# Side chains at the interface of a minibinder and a possible pilin

The target was a possible pilin from an unclassified Synechococcus, perhaps one domain of it: MGIVGILSSIALPNYFRQIQKTHQAEANATMAQMMATVAAFADEFGTQPKRWVDLNTMTTLMTNQGPAVIEDGDLTKAITLPGERYQLNRINSMNAEKYYVFEAIATNTAASDLNIIACIDLQTGASDQIIGRKDEAANINSLKCQGSSG

The starting design was a 74-residue minibinder: SKEELYEALKESAEGESEEFKEAVKEIEDVFNKSSPLDAEDRRILSIIHAALGPQNPTFGKYLSLFIEELEKNQ

The predicted pose of the binder on its target:
Amino acid sequence: MGIVGILSSIALPNYFRQIQKTHQAEANATMAQMMATVAAFADEFGTQPKRWVDLNTMTTLMTNQGPAVIEDGDLTKAITLPGERYQLNRINSMNAEKYYVFEAIATNTAASDLNIIACIDLQTGASDQIIGRKDEAANINSLKCQGSSG
Amino acid sequence: SKEELYEALKESAEGESEEFKEAVKEIEDVFNKSSPLDAEDRRILSIIHAALGPQNPTFGKYLSLFIEELEKNQ
């Protein structure tokens, strides 16, 4: 394989980083789909989803073990995404009515800077989603869902 | 066992360059997966083997055995 031969003489860490970015892009797409599902659930039922299985009523949520089940618990309990490259969970209190903050964190500790965070305010419809970059993990304070002037 | 081979891999990489340390982290990521070895995992391990195996034949040998062990457990 010509590509493998070339890589034996090139910096392997750059290859690893490109693979890690590909996994982040996939998880980022999954985060966006999940955020849309949360909004759709709220619109359809007039209540807030609280558990991973709640989201299945709108779109089947896939984990590394198959479709989400009751044992996956509430949204604050991390699930592992298919491929086992990212874990996904809500990080704000379930008492934060109609406001959601989610994170996706790489299972590979070498890619911890390539996190994903997102928010959605179900009252206003505001949403935001940002990704970490090399040496600069995404910070919750950068999310723009709560009407910050900055 | 894959645990023994993983430990042997880590040991064989001791004192090597940062490239070996990073490769061991990628191997660890595969080692910790509960699902079967997928095509991407095989590609990553194959590339590590091609790139670093010639520089450290003991590491290359253990990596080949590790891949074989993972494939048996599908």

The target's site combined a helical surface, including L12, P13, Y15, F16, I19, Q20 and H23, with loops bearing G83, E84, R85 and N108. The binder met it with helices 2 and 3 and the loop between them. All structures and binding effects here were computed, and none has been tested experimentally. Each candidate was made from, and compared with, the working design, meaning the best one so far.

## Along the target's helical surface

The first candidate changed E to F at position 22, and its predicted hold on the target was weaker. The glutamate, in helix 2, had rested against target P13 and F16. The variant could not be placed reliably, so how the aromatic ring interfered remained unclear.

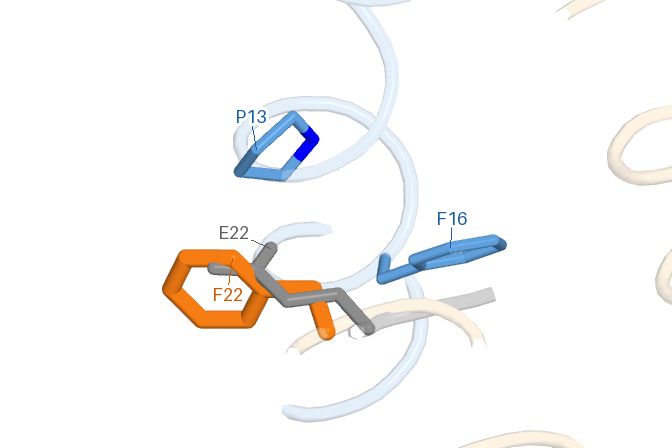
E to F at position 22, with the old side chain in gray, the new one in orange, and target P13 and F16 in blue. These views use one predicted model apiece and draw its polar contacts as dashes; the discussion ignores those that don't recur across predictions.

For E to I at position 40 with L to Y at position 52, both in helix 3, the predicted outcome was a loss of affinity. E40 had hydrogen-bonded to target H23 and formed a salt bridge with R85, while L52 touched target L12. Isoleucine can make neither polar interaction, but with paired mutations and no dependable structure, the blame could not be assigned.

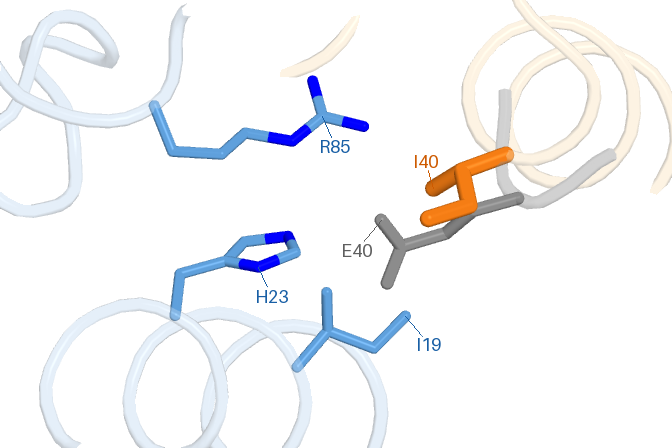
E to I at position 40, with target I19, H23 and R85.

Per the model, E to D at position 19 with I to V at position 48 probably lowered affinity. E19 had lain against target L12 and P13, and I48 against F16. Both replacements were shorter and may have fallen out of reach, though the binder's placement was uncertain.

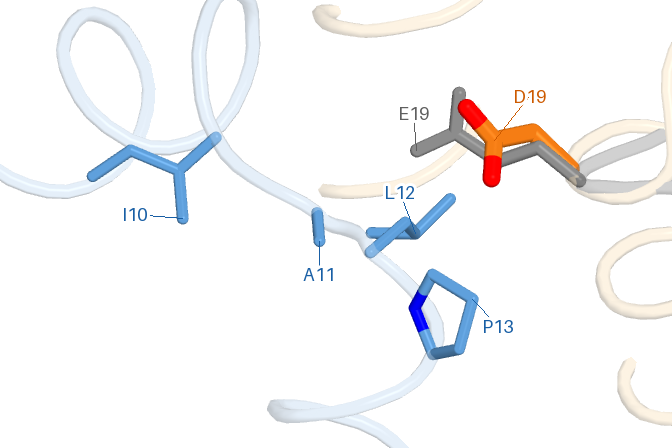
E to D at position 19, overlaid on the earlier pose, with target I10, A11, L12 and P13.

## The connecting loop and its flanking helices

Changing K to R at position 33 and S to M at position 35 made the binder stickier in the prediction. R33 lost the lysine's hydrogen bond to the target's G83 backbone and leaned on E84 and R85. M35 traded serine's hydrogen bonds to target E84 for packing against G83 and E84. Broader surface contact may have outweighed those bonds, although neither mutation was isolated. Both entered the working design.

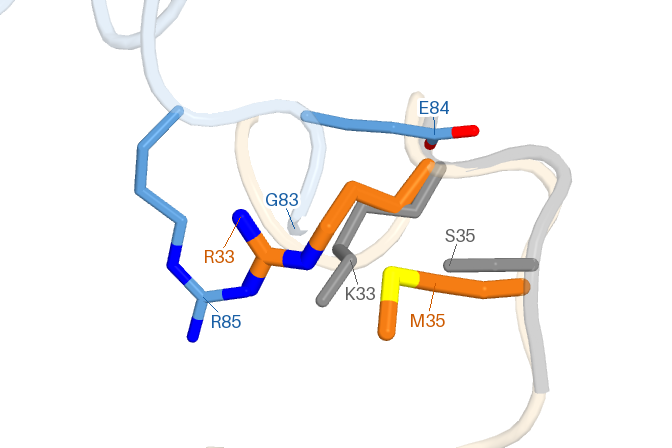
K to R at position 33 and S to M at position 35, with target G83, E84 and R85.

Built from that design, a candidate with K to A at position 25 and L to V at position 52 was predicted to bind about equally well. K25 had touched target A110, and L52 target L12, and the smaller replacements only grazed them. Binder R33 gained a hydrogen bond to the E84 backbone, while A23 lost contact with target F16. The pair was not kept.

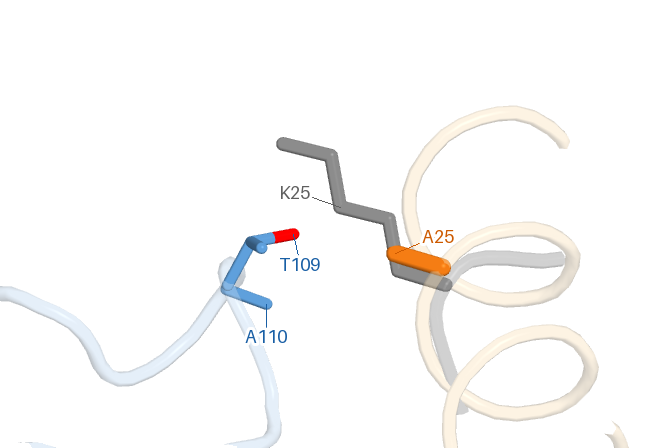
K to A at position 25, with target T109 and A110.

## Around the target's Y15 and F16

With I to L at position 47, the binder's computed hold was far weaker. I47 had packed from helix 3 against target Y15, and the variant had no trustworthy pose. Leucine is the same size but branches farther from the backbone, so shape may have mattered here.

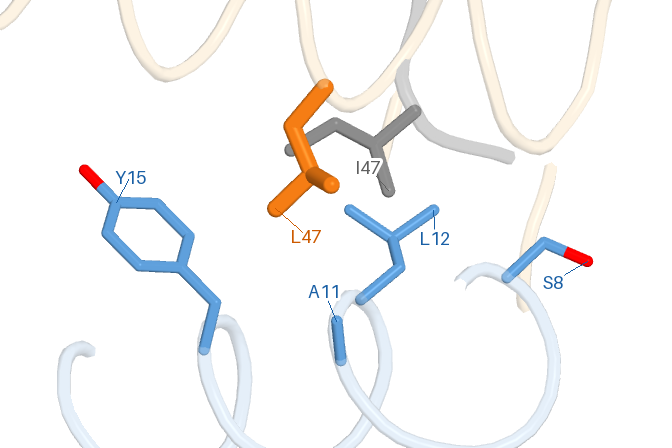
I to L at position 47, with target S8, A11, L12 and Y15.

For E to M at position 26, the prediction was essentially no change in affinity. Methionine kept this helix 2 position against target F16 but gave up hydrogen bonds to Q20 and N108. A salt bridge gained between binder D29 and target R85 may have compensated. The working design retained E26.

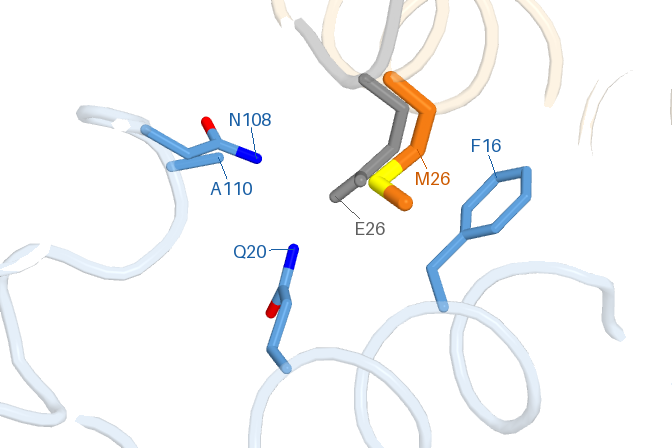
E to M at position 26, with target F16, Q20, N108 and A110.

According to the model, I to Q at position 48 probably cut affinity sharply. Isoleucine had offered a nonpolar surface to target F16. A polar amide would likely suit that ring poorly, though no reliable structure emerged to show it.

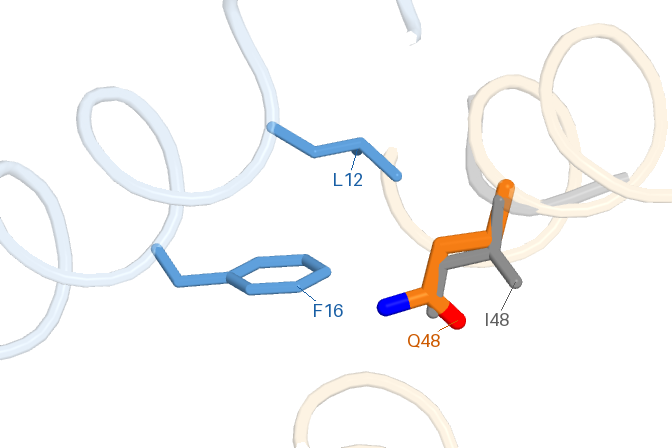
I to Q at position 48, overlaid on the earlier pose, with target L12 and F16.

Mutating I to M at position 44 rendered the modelled binder stickier. Isoleucine had reached only target I19, whereas methionine touched Y15, F16 and I19. Its longer, flexible chain apparently let helix 3 fill more of this hydrophobic patch. M44 joined the working design.

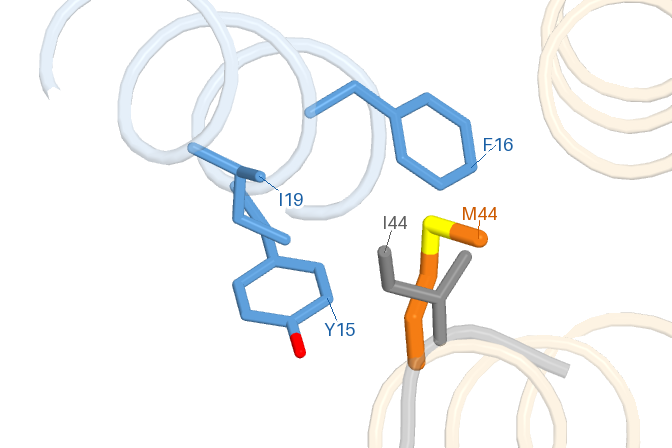
I to M at position 44, with target Y15, F16 and I19.

The next candidate, E to K at position 26, was predicted to be a much weaker binder. Lysine still touched target F16 and Q20, but the hydrogen bonds to Q20 and N108 disappeared, and binder E22 left target P13. Methionine had shed the same bonds without penalty, so the positive charge was a plausible culprit.

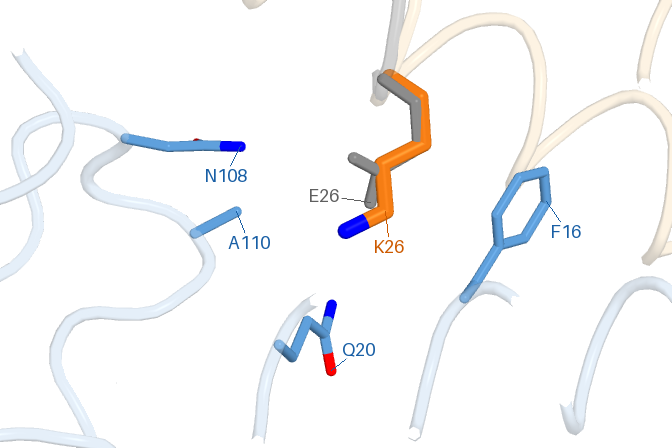
E to K at position 26, with target F16, Q20, N108 and A110.

With E to D at position 26, the expected hold on the target was far weaker. Aspartate preserved the charge but was a carbon shorter, perhaps too short to cover target F16 while reaching Q20 and N108. Its contacts could not be established.

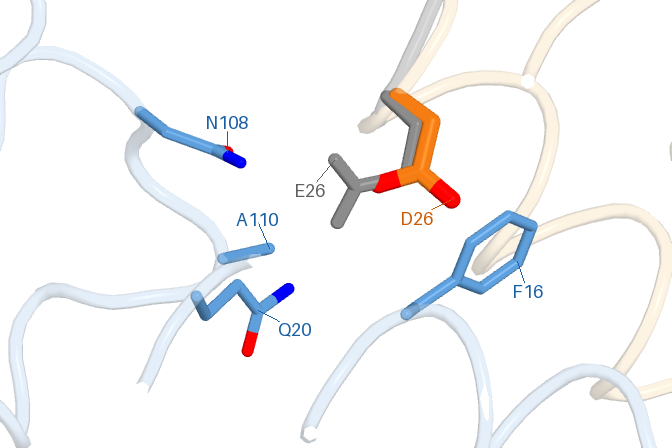
E to D at position 26, overlaid on the earlier pose, with target F16, Q20, N108 and A110.

For E to W at position 26, the computed outcome was a large loss of affinity. Tryptophan spread over target F16, I19, Q20, H23 and N108 without glutamate's hydrogen bonds. Its neighbors gained polar contacts, but binder E22 lost target P13 and A23 lost F16, suggesting that the bulky ring disturbed the seating of helix 2.

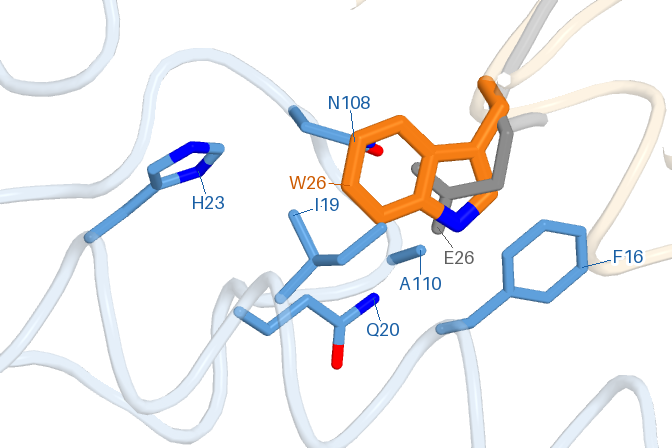
E to W at position 26, with target F16, I19, Q20, H23 and N108.

The model indicated that A to M at position 23 probably lowered affinity greatly. Alanine had touched only target F16, and methionine added L12 and P13. However, binder E22 came away from P13 and F16, and M44 from Y15. The larger side chain seemed to gain its contacts at their expense.

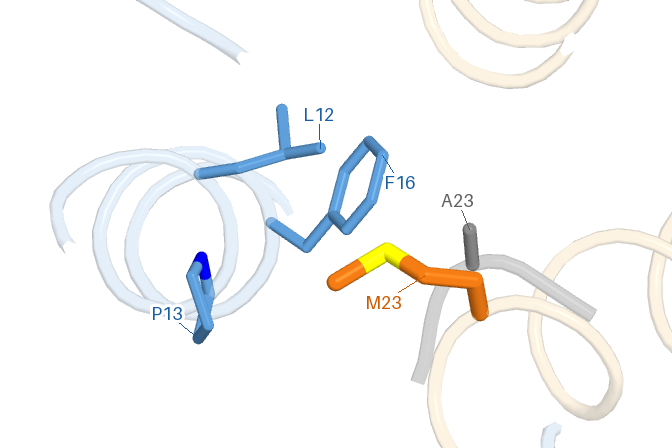
A to M at position 23, with target L12, P13 and F16.

## Facing the target's loops

On its own, K to A at position 25 made the binder stickier in the model. Lysine's packing on target A110 gave way to a light brush with N108 and A110, and binder E40 gained packing on target H23. These small shifts did not clearly explain the gain. The result hinted that V52 had masked a benefit earlier, although that candidate also lacked M44. A25 was carried forward.

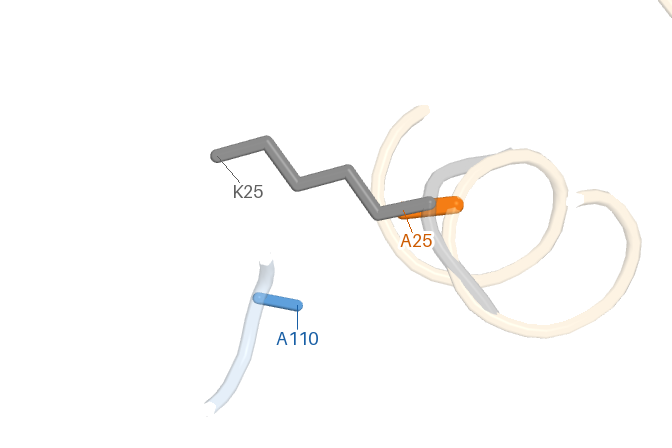
K to A at position 25, with target A110.

Made from this working design, the candidate with D to S at position 29 and D to W at position 38 was the weaker predicted binder. Serine maintained the contact with target N108, but tryptophan hardly met target R85, where D38 had formed a salt bridge. Losing that bridge was a likely cause, though it was not tested separately.

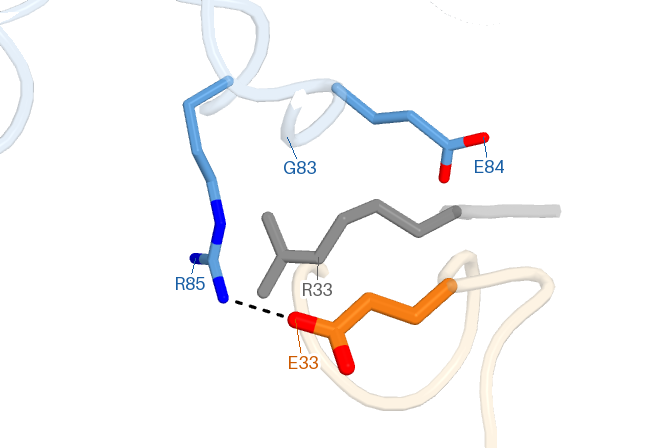
D to S at position 29, with target T107 and N108.

With R to E at position 33, the binder's modelled hold was much weaker. Arginine had lain against target E84, despite the nearby positive charge of R85. Glutamate might have been repelled by E84, but the complex was too uncertain to confirm this.

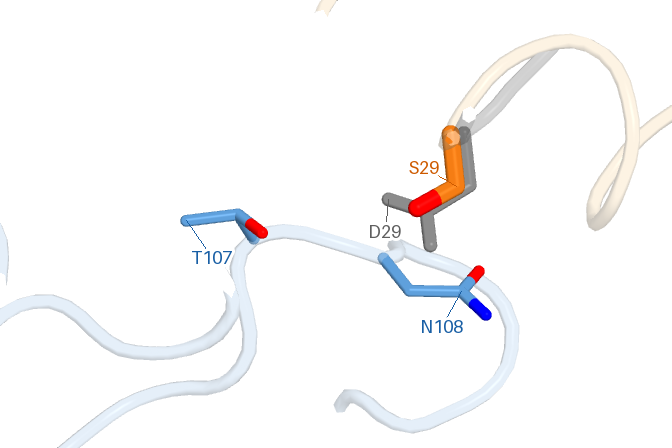
R to E at position 33, with target G83, E84 and R85.

For R to K at position 33 with M to I at position 44, the prediction was a steep loss of affinity. Lysine regained its hydrogen bond to the target's G83 backbone, while isoleucine gave up Y15 and F16 and kept only I19. Binder M35 also lost target G83, and D38 its bridge to R85. The result fit the earlier benefit of M44, but either mutation could have contributed.

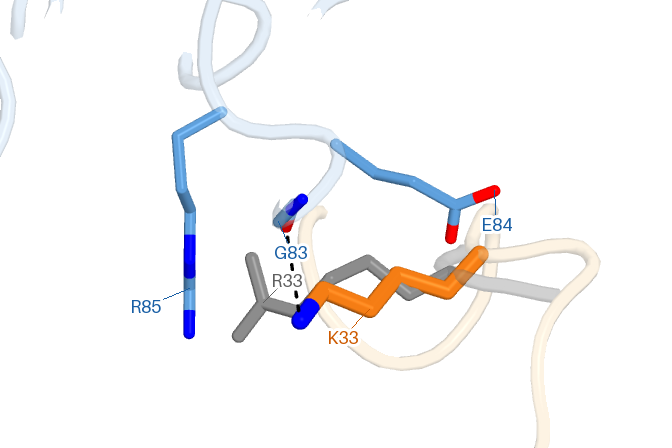
R to K at position 33, with target G83, E84 and R85.

Per the model, R to Q at position 33 with D to Q at position 38 probably reduced affinity. Q33 only skimmed target E84 and R85, and Q38 made no lasting contact in place of the salt bridge to R85. Together, the neutral replacements appeared to loosen the binder's loop from this charged patch.

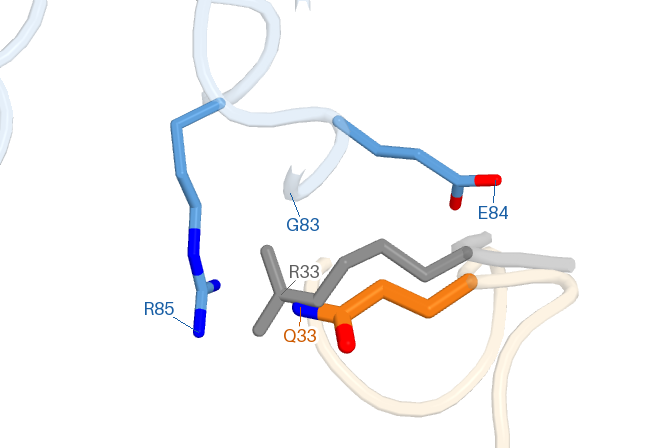
R to Q at position 33, with target G83, E84 and R85.

Changing S to D at position 34 left the binder about as sticky as before in the prediction. Serine's backbone and side-chain hydrogen bonds to target E84 vanished, aspartate found no stable partner, and binder E40 lost its packing on H23. The contacts did not explain why this cost so little. S34 stayed.

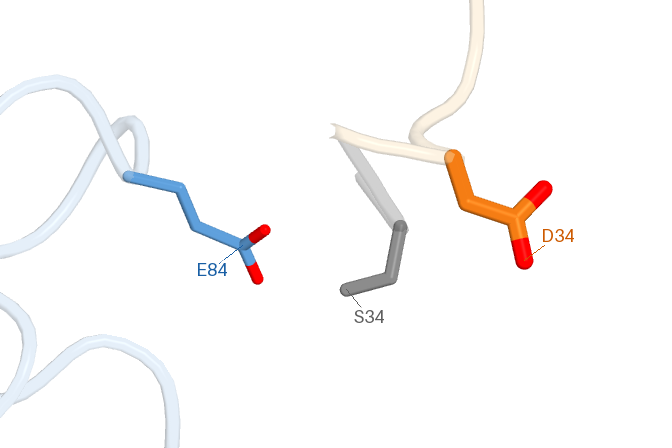
S to D at position 34, with target E84.

## The interface as a whole

The best design combined K to A at position 25, K to R at position 33, S to M at position 35 and I to M at position 44. It had a confidently modelled interface and was predicted to bind far better than the start.

Its sequence was: SKEELYEALKESAEGESEEFKEAVAEIEDVFNRSMPLDAEDRRMLSIIHAALGPQNPTFGKYLSLFIEELEKNQ

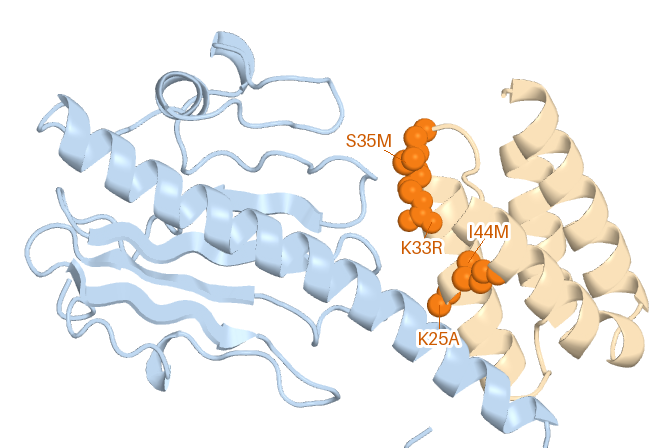
The final complex, with the target in pale blue, the binder in pale orange and side chains that differ from the start as orange spheres.

The predictions favored a closely fitted nonpolar surface against target L12, Y15, F16 and I19. On the binder, that meant flexible methionine at 44, isoleucine at 47 and 48, a small alanine at 23 and probably leucine at 52. Position 26 suited a slender side chain with enough reach and no positive charge, either glutamate or methionine. At position 25, alanine was preferred to lysine.

Against the target's G83 to R85 loop, the predictions favored binder R33 and M35 together, with acidic side chains at 38 and 40 facing R85, although the evidence for those acids came from paired mutations. They argued against a negative charge at 33, a polar residue at 48, altered branching at 47, and extra bulk at 22, 23 or 26, even where the larger side chain touched more of the target.